User: How can a nanobody grip a site that mixes charged side chains, exposed backbone and a few greasy residues? The target is a transcriptional regulator from Devosiaceae.

Target sequence: MTPDFTPPELDQLLHQPTRTRIVAYLAARQEASFSELKRVLQLSDGNLKSHLQKLENAAYLQSHQLGGDGRPQSIYRLSKKGHAALVDYVKQLQVLMPTADLASEQHLSRPLAPKPTN

Starting nanobody: EVQLVESGGGLVQPGGSLRLSCAASGRISDDEIAGWYRQAPGKGRELVAGISLRGGLTGYADSVKGRFTISRDNAKNTLYLQMNSLRPEDTAVYYCAFEEFYDSDYDTGSYYYWGQGTLVTVSS

Co-folded model of the target and the binder:
Amino acid sequence: MTPDFTPPELDQLLHQPTRTRIVAYLAARQEASFSELKRVLQLSDGNLKSHLQKLENAAYLQSHQLGGDGRPQSIYRLSKKGHAALVDYVKQLQVLMPTADLASEQHLSRPLAPKPTN
Amino acid sequence: EVQLVESGGGLVQPGGSLRLSCAASGRISDDEIAGWYRQAPGKGRELVAGISLRGGLTGYADSVKGRFTISRDNAKNTLYLQMNSLRPEDTAVYYCAFEEFYDSDYDTGSYYYWGQGTLVTVSS
């Protein structure tokens, strides 16, 4: 009999490609300007601002203004909450993969990768 | 905990230059944002220039772009504002500030440390 499986609810903020990419980029780069995010993600000002506002309202990131008031020169940093949310989101996606028994078997049964030789 | 002392203000003719300094006492985290703000009579305090201490990214108010440069000297724990091509509308009290972040499991936010200000007057 297969075990009971209830698919996890996915984080609604992170289950959107643009917001996932924003959060992942900030996790890798520690901080980024509005201009940098706009360039990397190829978005309009309004679209990027909308996604950043949603993430900030959820406290997934912090913004800090460095200048400008009509076109804010802000930097963005991932908060601890945002980082934890990204980690949990990845775990939720991994749970959707039916490979847990294979991963346990590979770990216990035999090593998959010999040490590289140079 | 952090004490900030501005200096370098004064009276200058239009087109002139000044360099403001902000000496910080105490430990400054690389997570902090530093900036210069100004307040003209009858107006609110506005951000003039900011710098990320972690990454060195800078930003400027539109009215000062190309004329003002923010910088820091990590060894001296000092923030600078080089002001060139000064105009009468730059007349204000200039304040340095450091934004100290807190980021806990249940709360995030920031707290500002302010200096007492230095007066810059641009007049013929």
């Amino acid at each position: 009999m297969t075990p009971d499986f209830t698919p996890p609810e996915l984080d609604q903020l992170l289950h959107q490609p643009t917001r996932t990419r924003i959060v992942a980029y900030l996790a890798a780069r520690q901080e980024a300007s509005f201009s940098e995010l706009k360039r990397v993600l190829q978005l309009s000002d309004g679209n990027l601002k909308s996604h950043l506002q949603k993430l900030e309202n959820a406290a997934y990131l912090q913004s800090h203004q460095l200048g400008g008031d009509g076109r804010p020169q802000s930097i963005y940093r991932l908060s601890k909450k945002g980082h934890a949310a990204l980690v949990d989101y990845v775990k939720q996606l991994q749970v959707l993969m039916p490979t847990a028994d294979l991963a346990s078997e590979q770990h216990l049964s035999r090593p998959l990768a010999p040490k590289p030789t140079n | 905990e952090v004490q900030l002392v501005e200096s370098g203000g004064g009276l200058v003719q239009p087109g002139g230059s000044l360099r403001l300094s902000c000496a910080a006492s105490g430990r400054i985290s690389d997570d902090e944002i530093a900036g210069w703000y100004r307040q003209a009579p009858g107006k609110g305090r506005e951000l003039v220039a900011g710098i990320s201490l972690r990454g060195g990214l800078t930003g400027y108010a539109d009215s000062v772009k190309g004329r003002f440069t923010i910088s820091r000297d990590n060894a001296k724990n000092t923030l600078y504002l080089q002001m060139n091509s000064l105009r009468p509308e730059d007349t204000a009290v200039y304040y340095c500030a450091f934004e100290e972040f807190y980021d806990s499991d249940y709360d995030t936010g920031s707290y500002y440390y302010w200096g007492q200000g230095t007066l810059v007057t641009v007049s013929s």

Expert: It has to cover the greasy residues while giving buried polar groups new partners. Numbering runs sequentially along each chain, with no antibody scheme. All structures and binding effects here are computed and still need experimental testing.

User: The first candidate is Y102W. The binder's Y102, in CDR3, only grazes target Q62. What happens?

Expert: Predicted affinity is about the same, so the start remains the parent sequence. Tryptophan also just grazes Q62, so its larger ring probably finds little to cover.

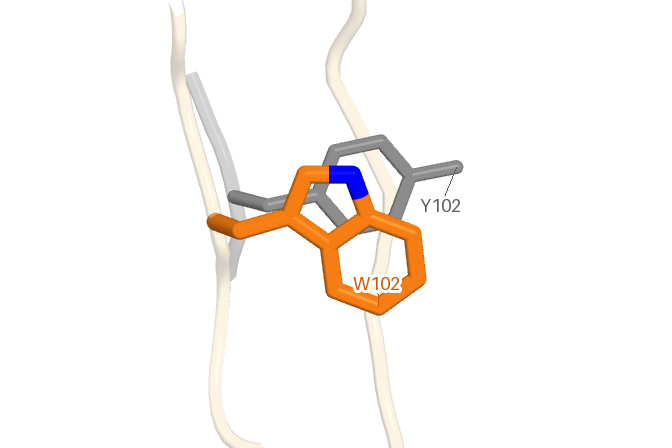
Y102W, with no target residue near enough to draw; close-ups show old side chains gray, new ones orange and target residues blue. The close-ups each come from a single predicted structure, whose polar contacts are dashed; the text follows the consensus of the predictions, so the two can differ.

User: What about R54H+G55H+T58L+F101Q? In CDR2, R54 lies against target Q30 and E31, near R77; G55's backbone hydrogen-bonds to E31; and T58 skims L66 and Q73. F101 rests on target H64 and R77.

Expert: Predicted affinity is lower. H54 hydrogen-bonds to target Q30, H55 to E31, and Q101 to H64 and R77, while binder S52 loses its bond to R77. The new bonds may not repay the cost of shedding water, though no single change can be blamed.

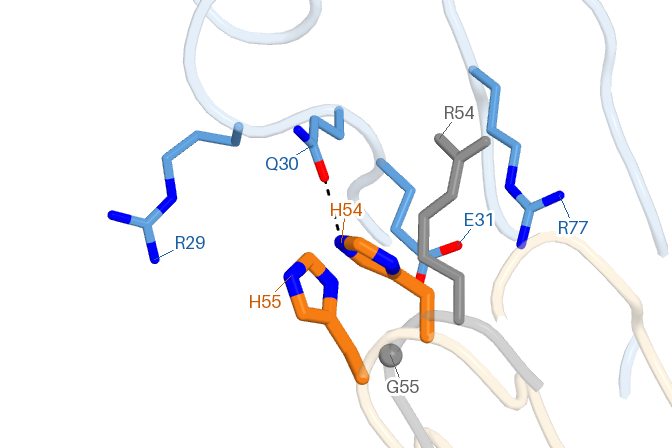
R54H+G55H beside target R29, Q30, E31 and R77.

User: And I33W? This CDR1 isoleucine nestles against target H64, L66 and I75.

Expert: This candidate has lower predicted affinity. No reliable pose emerges, so crowding by the bulky indole is only a plausible explanation.

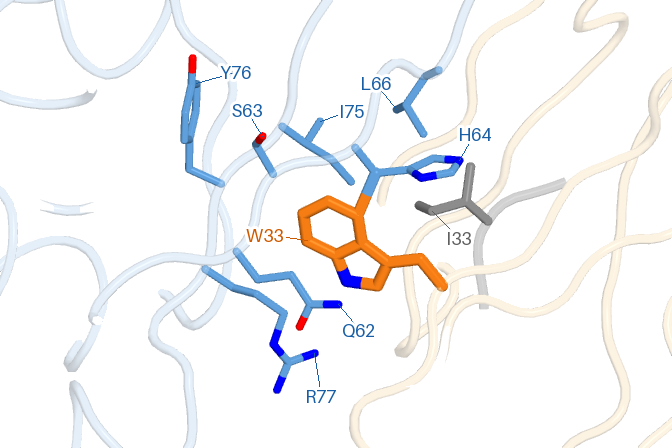
I33W with target H64, L66, I75 and R77.

User: Take S52T+G55I. In CDR2, S52 hydrogen-bonds to target E31 and R77, and G55's backbone to E31.

Expert: Predicted affinity hardly moves. T52 keeps the E31 bond and touches target L66 and I75, while I55 leans on E31. Two hydrogen bonds and binder I33's contact with I75 disappear, so gains and losses may cancel.

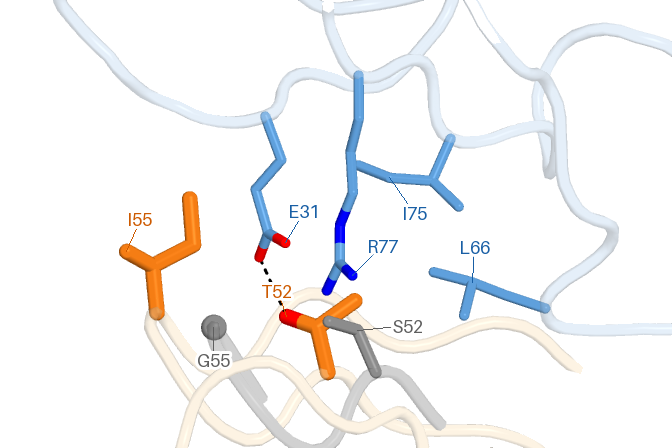
S52T+G55I near target E31, L66, I75 and R77.

User: How does G50V+G59Q fare? In CDR2, G50 makes a backbone-to-backbone hydrogen bond with target L66, and G59 brushes L66, G67 and Q73.

Expert: Predicted affinity comes out lower. The pose shifts: V50 touches L66 without that bond, and Q59 meets target S33 and Q73. Glycine's lack of a side chain may be what lets the backbones approach.

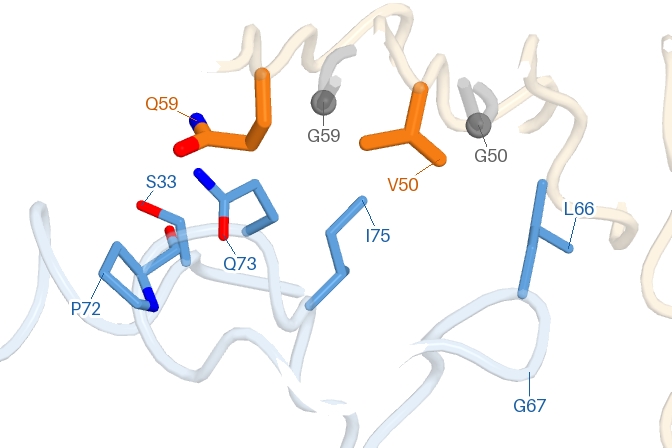
G50V+G59Q with target S33, L66, G67 and Q73.

User: What of D103E? D103, in CDR3, sits against target S79 and K80 and hydrogen-bonds with K80.

Expert: Predicted affinity is essentially unchanged. Glutamate keeps the bond to K80's backbone, drops the one made through its own backbone and reaches target Q62, apparently an even trade.

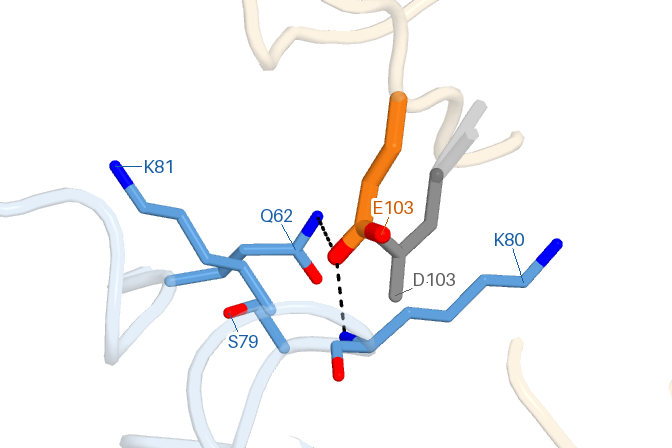
D103E beside target Q62, S79 and K80.

User: Consider D31L+S104T. The binder's D31, in CDR1, bonds through its backbone to target R77; S104, in CDR3, has no lasting contact.

Expert: Predicted affinity is higher, and this becomes the parent sequence. Neither new residue holds the target steadily. Elsewhere, binder E32 gains a salt bridge with R77, T108 meets Q62 and S110 hydrogen-bonds to H64, while S52 and G55 each lose a bond. The benefit may be indirect, through loop positioning.

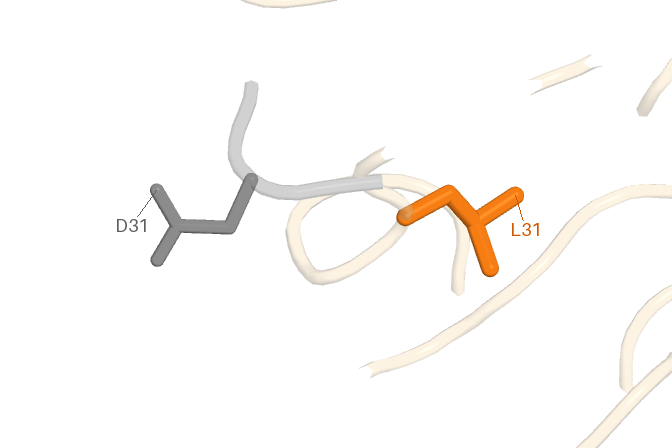
D31L, with the old binder laid onto the new pose and no target residue near enough to draw.

User: Next is I33V+G55L+Y102R+D103N. I33 covers target H64, L66 and I75, G55 now grazes E31, Y102 grazes Q62, and D103 holds S79 and K80.

Expert: The changes give lower predicted affinity. L55 rests on E31, R102 skims Q62 and N103 keeps the bond to K80's backbone, but V33 hardly reaches L66 and I75. Thinner hydrophobic packing could contribute, as could losing the negative charge near K80.

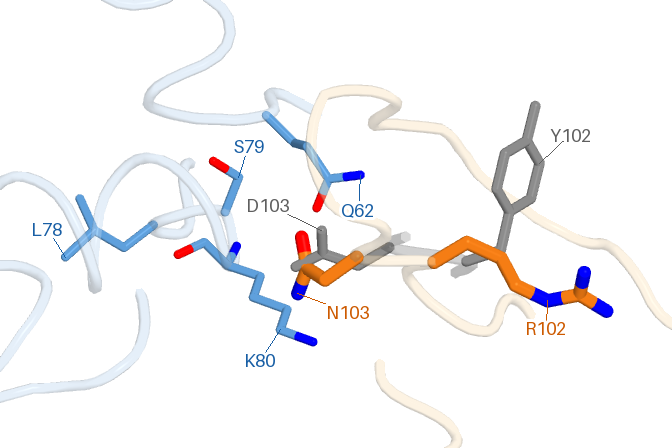
Y102R+D103N near target Q62, S79 and K80.

User: And G55R alone, where glycine only brushes target E31?

Expert: Predicted affinity is higher, and R55 joins the parent sequence. It lies along target E31, hydrogen-bonds to its backbone and forms a salt bridge with E36. Length combined with positive charge probably suits this acidic patch, since the histidine, isoleucine and leucine seen here make no such bridge.

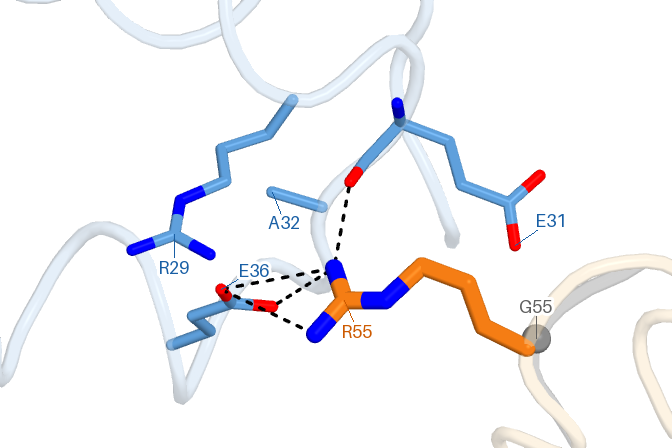
G55R with target R29, E31, A32 and E36.

User: What does G50L+T58G+D103G+S110A do? G50 pairs with target L66's backbone, T58 skims L66 and Q73, D103 holds S79 and K80, and S110 hydrogen-bonds to H64.

Expert: Predicted affinity is much lower, and the binder finds no dependable pose. Leucine may obstruct the backbone pairing, as valine seems to, but two hydrogen-bonding side chains also vanish, so the cause is unresolved.

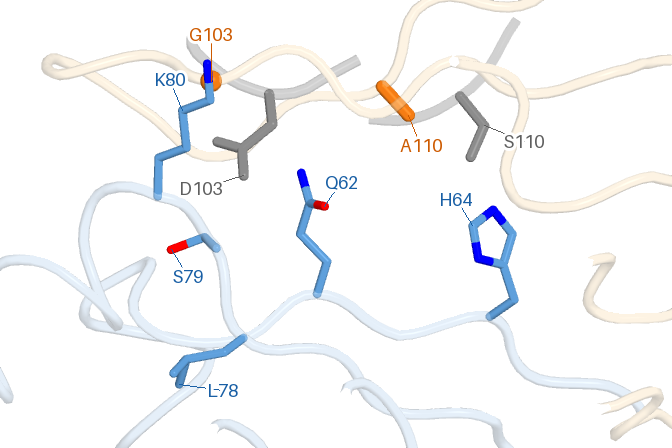
D103G+S110A near target Q62, H64, S79 and K80.

User: How about L31D+E32A+L53W+T108S? The binder's L31 and L53 have no stable contacts, E32 forms the salt bridge with target R77, and T108 touches Q62.

Expert: This candidate's predicted affinity is higher, making it the parent sequence. The restored D31 regains its backbone bond to R77, binder A32 and S108 make only glancing contact, and W53 makes no steady one. Binder L57 adds packing on target E31 and A32, and R54 no longer sits near R77's like charge. These shifts may outweigh the lost bridge, but no change can be credited alone.

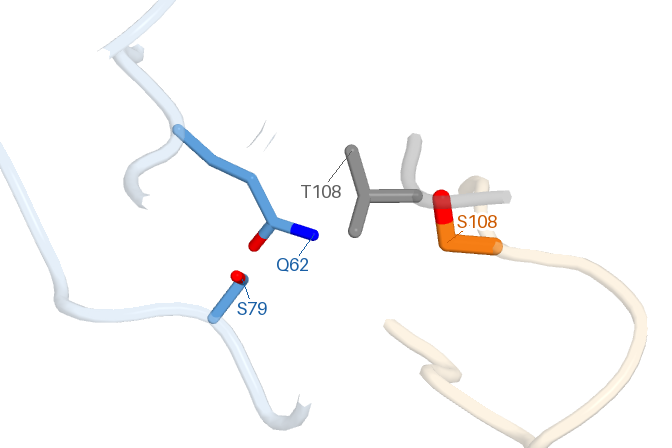
T108S beside target Q62 and S79.

User: Now D31G+I33R+I51F+L57I. The binder's D31 bonds to target R77, I33 covers H64, L66 and I75, I51 grazes L66, and L57 lies on E31, A32 and I75.

Expert: The result is far lower predicted affinity. G31 keeps the backbone bond and F51 still only grazes L66. R33 bonds to target Q65's backbone but leaves H64 and I75, while I57 trades target E31 and A32 for L66. Placing a charge on the greasy patch is a likely cost.

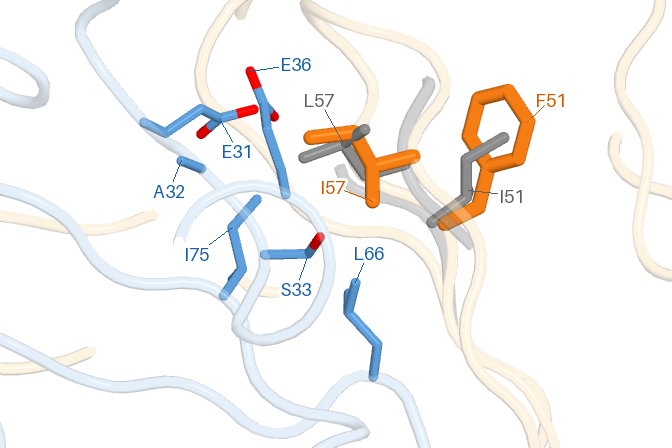
I51F+L57I with target E31, A32, L66 and I75.

User: What about I33V+R55G? I33 spans target H64, L66 and I75; R55, near target R29, engages E31 and E36.

Expert: Predicted affinity ends up lower. Valine keeps only L66, and glycine bonds to E31 through its backbone but cannot bridge to E36. Both losses plausibly matter.

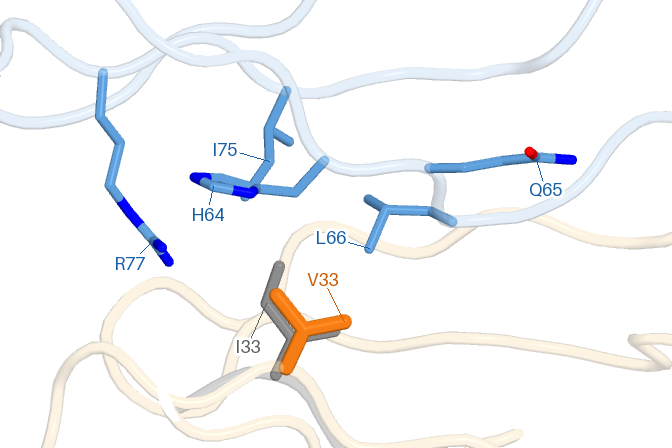
I33V among target H64, L66 and I75.

User: And I33L, at that same contact with target H64, L66 and I75?

Expert: Predicted affinity holds about level, and the parent sequence stays. Leucine reaches all three, suggesting that size and hydrophobicity matter more than where the chain branches.

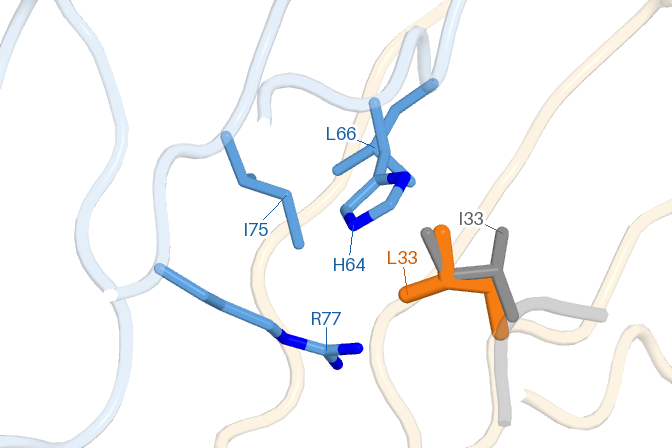
I33L against target H64, L66 and I75.

User: Consider A32V+I33F+R55P+F101L. The binder's A32 grazes target R77, I33 covers H64, L66 and I75, R55 engages E31 and E36, and F101 rests on H64.

Expert: Predicted affinity is far lower, with no trustworthy pose. Phenylalanine may crowd position 33, and proline removes the salt bridge and constrains the loop, but the effects cannot be separated.

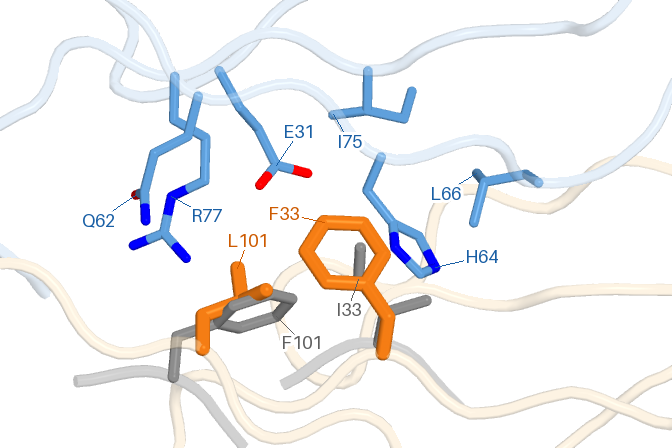
I33F+F101L near target H64, L66, I75 and R77.

User: Which design is best overall?

Expert: The one carrying E32A+L53W+G55R+S104T+T108S relative to the start. Its predicted affinity is much higher, and its modelled interface is moderately confident.

Final nanobody: EVQLVESGGGLVQPGGSLRLSCAASGRISDDAIAGWYRQAPGKGRELVAGISWRRGLTGYADSVKGRFTISRDNAKNTLYLQMNSLRPEDTAVYYCAFEEFYDTDYDSGSYYYWGQGTLVTVSS

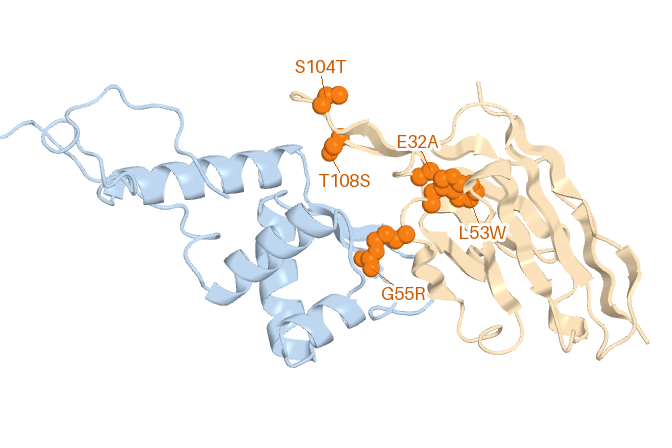
The final complex, target pale blue and binder pale orange, with side chains that differ from the start as orange spheres.

User: So what does this target want from a binder?

Expert: The predictions favor isoleucine or leucine at binder position 33, covering target H64, L66 and I75, with L57 and F101 packing nearby. They favor glycine at 50 for backbone pairing with target L66, and arginine at 55 to reach target E31 and E36. At 52, serine or threonine can hydrogen-bond to target E31. Either acid suits 103, by target K80, which also forms a salt bridge with binder D105 in the final model.

They argue against aromatic, charged or smaller residues at 33 and bulk at 50, although most of that evidence comes from combined changes. Extra hydrogen bonds alone do not guarantee higher predicted affinity.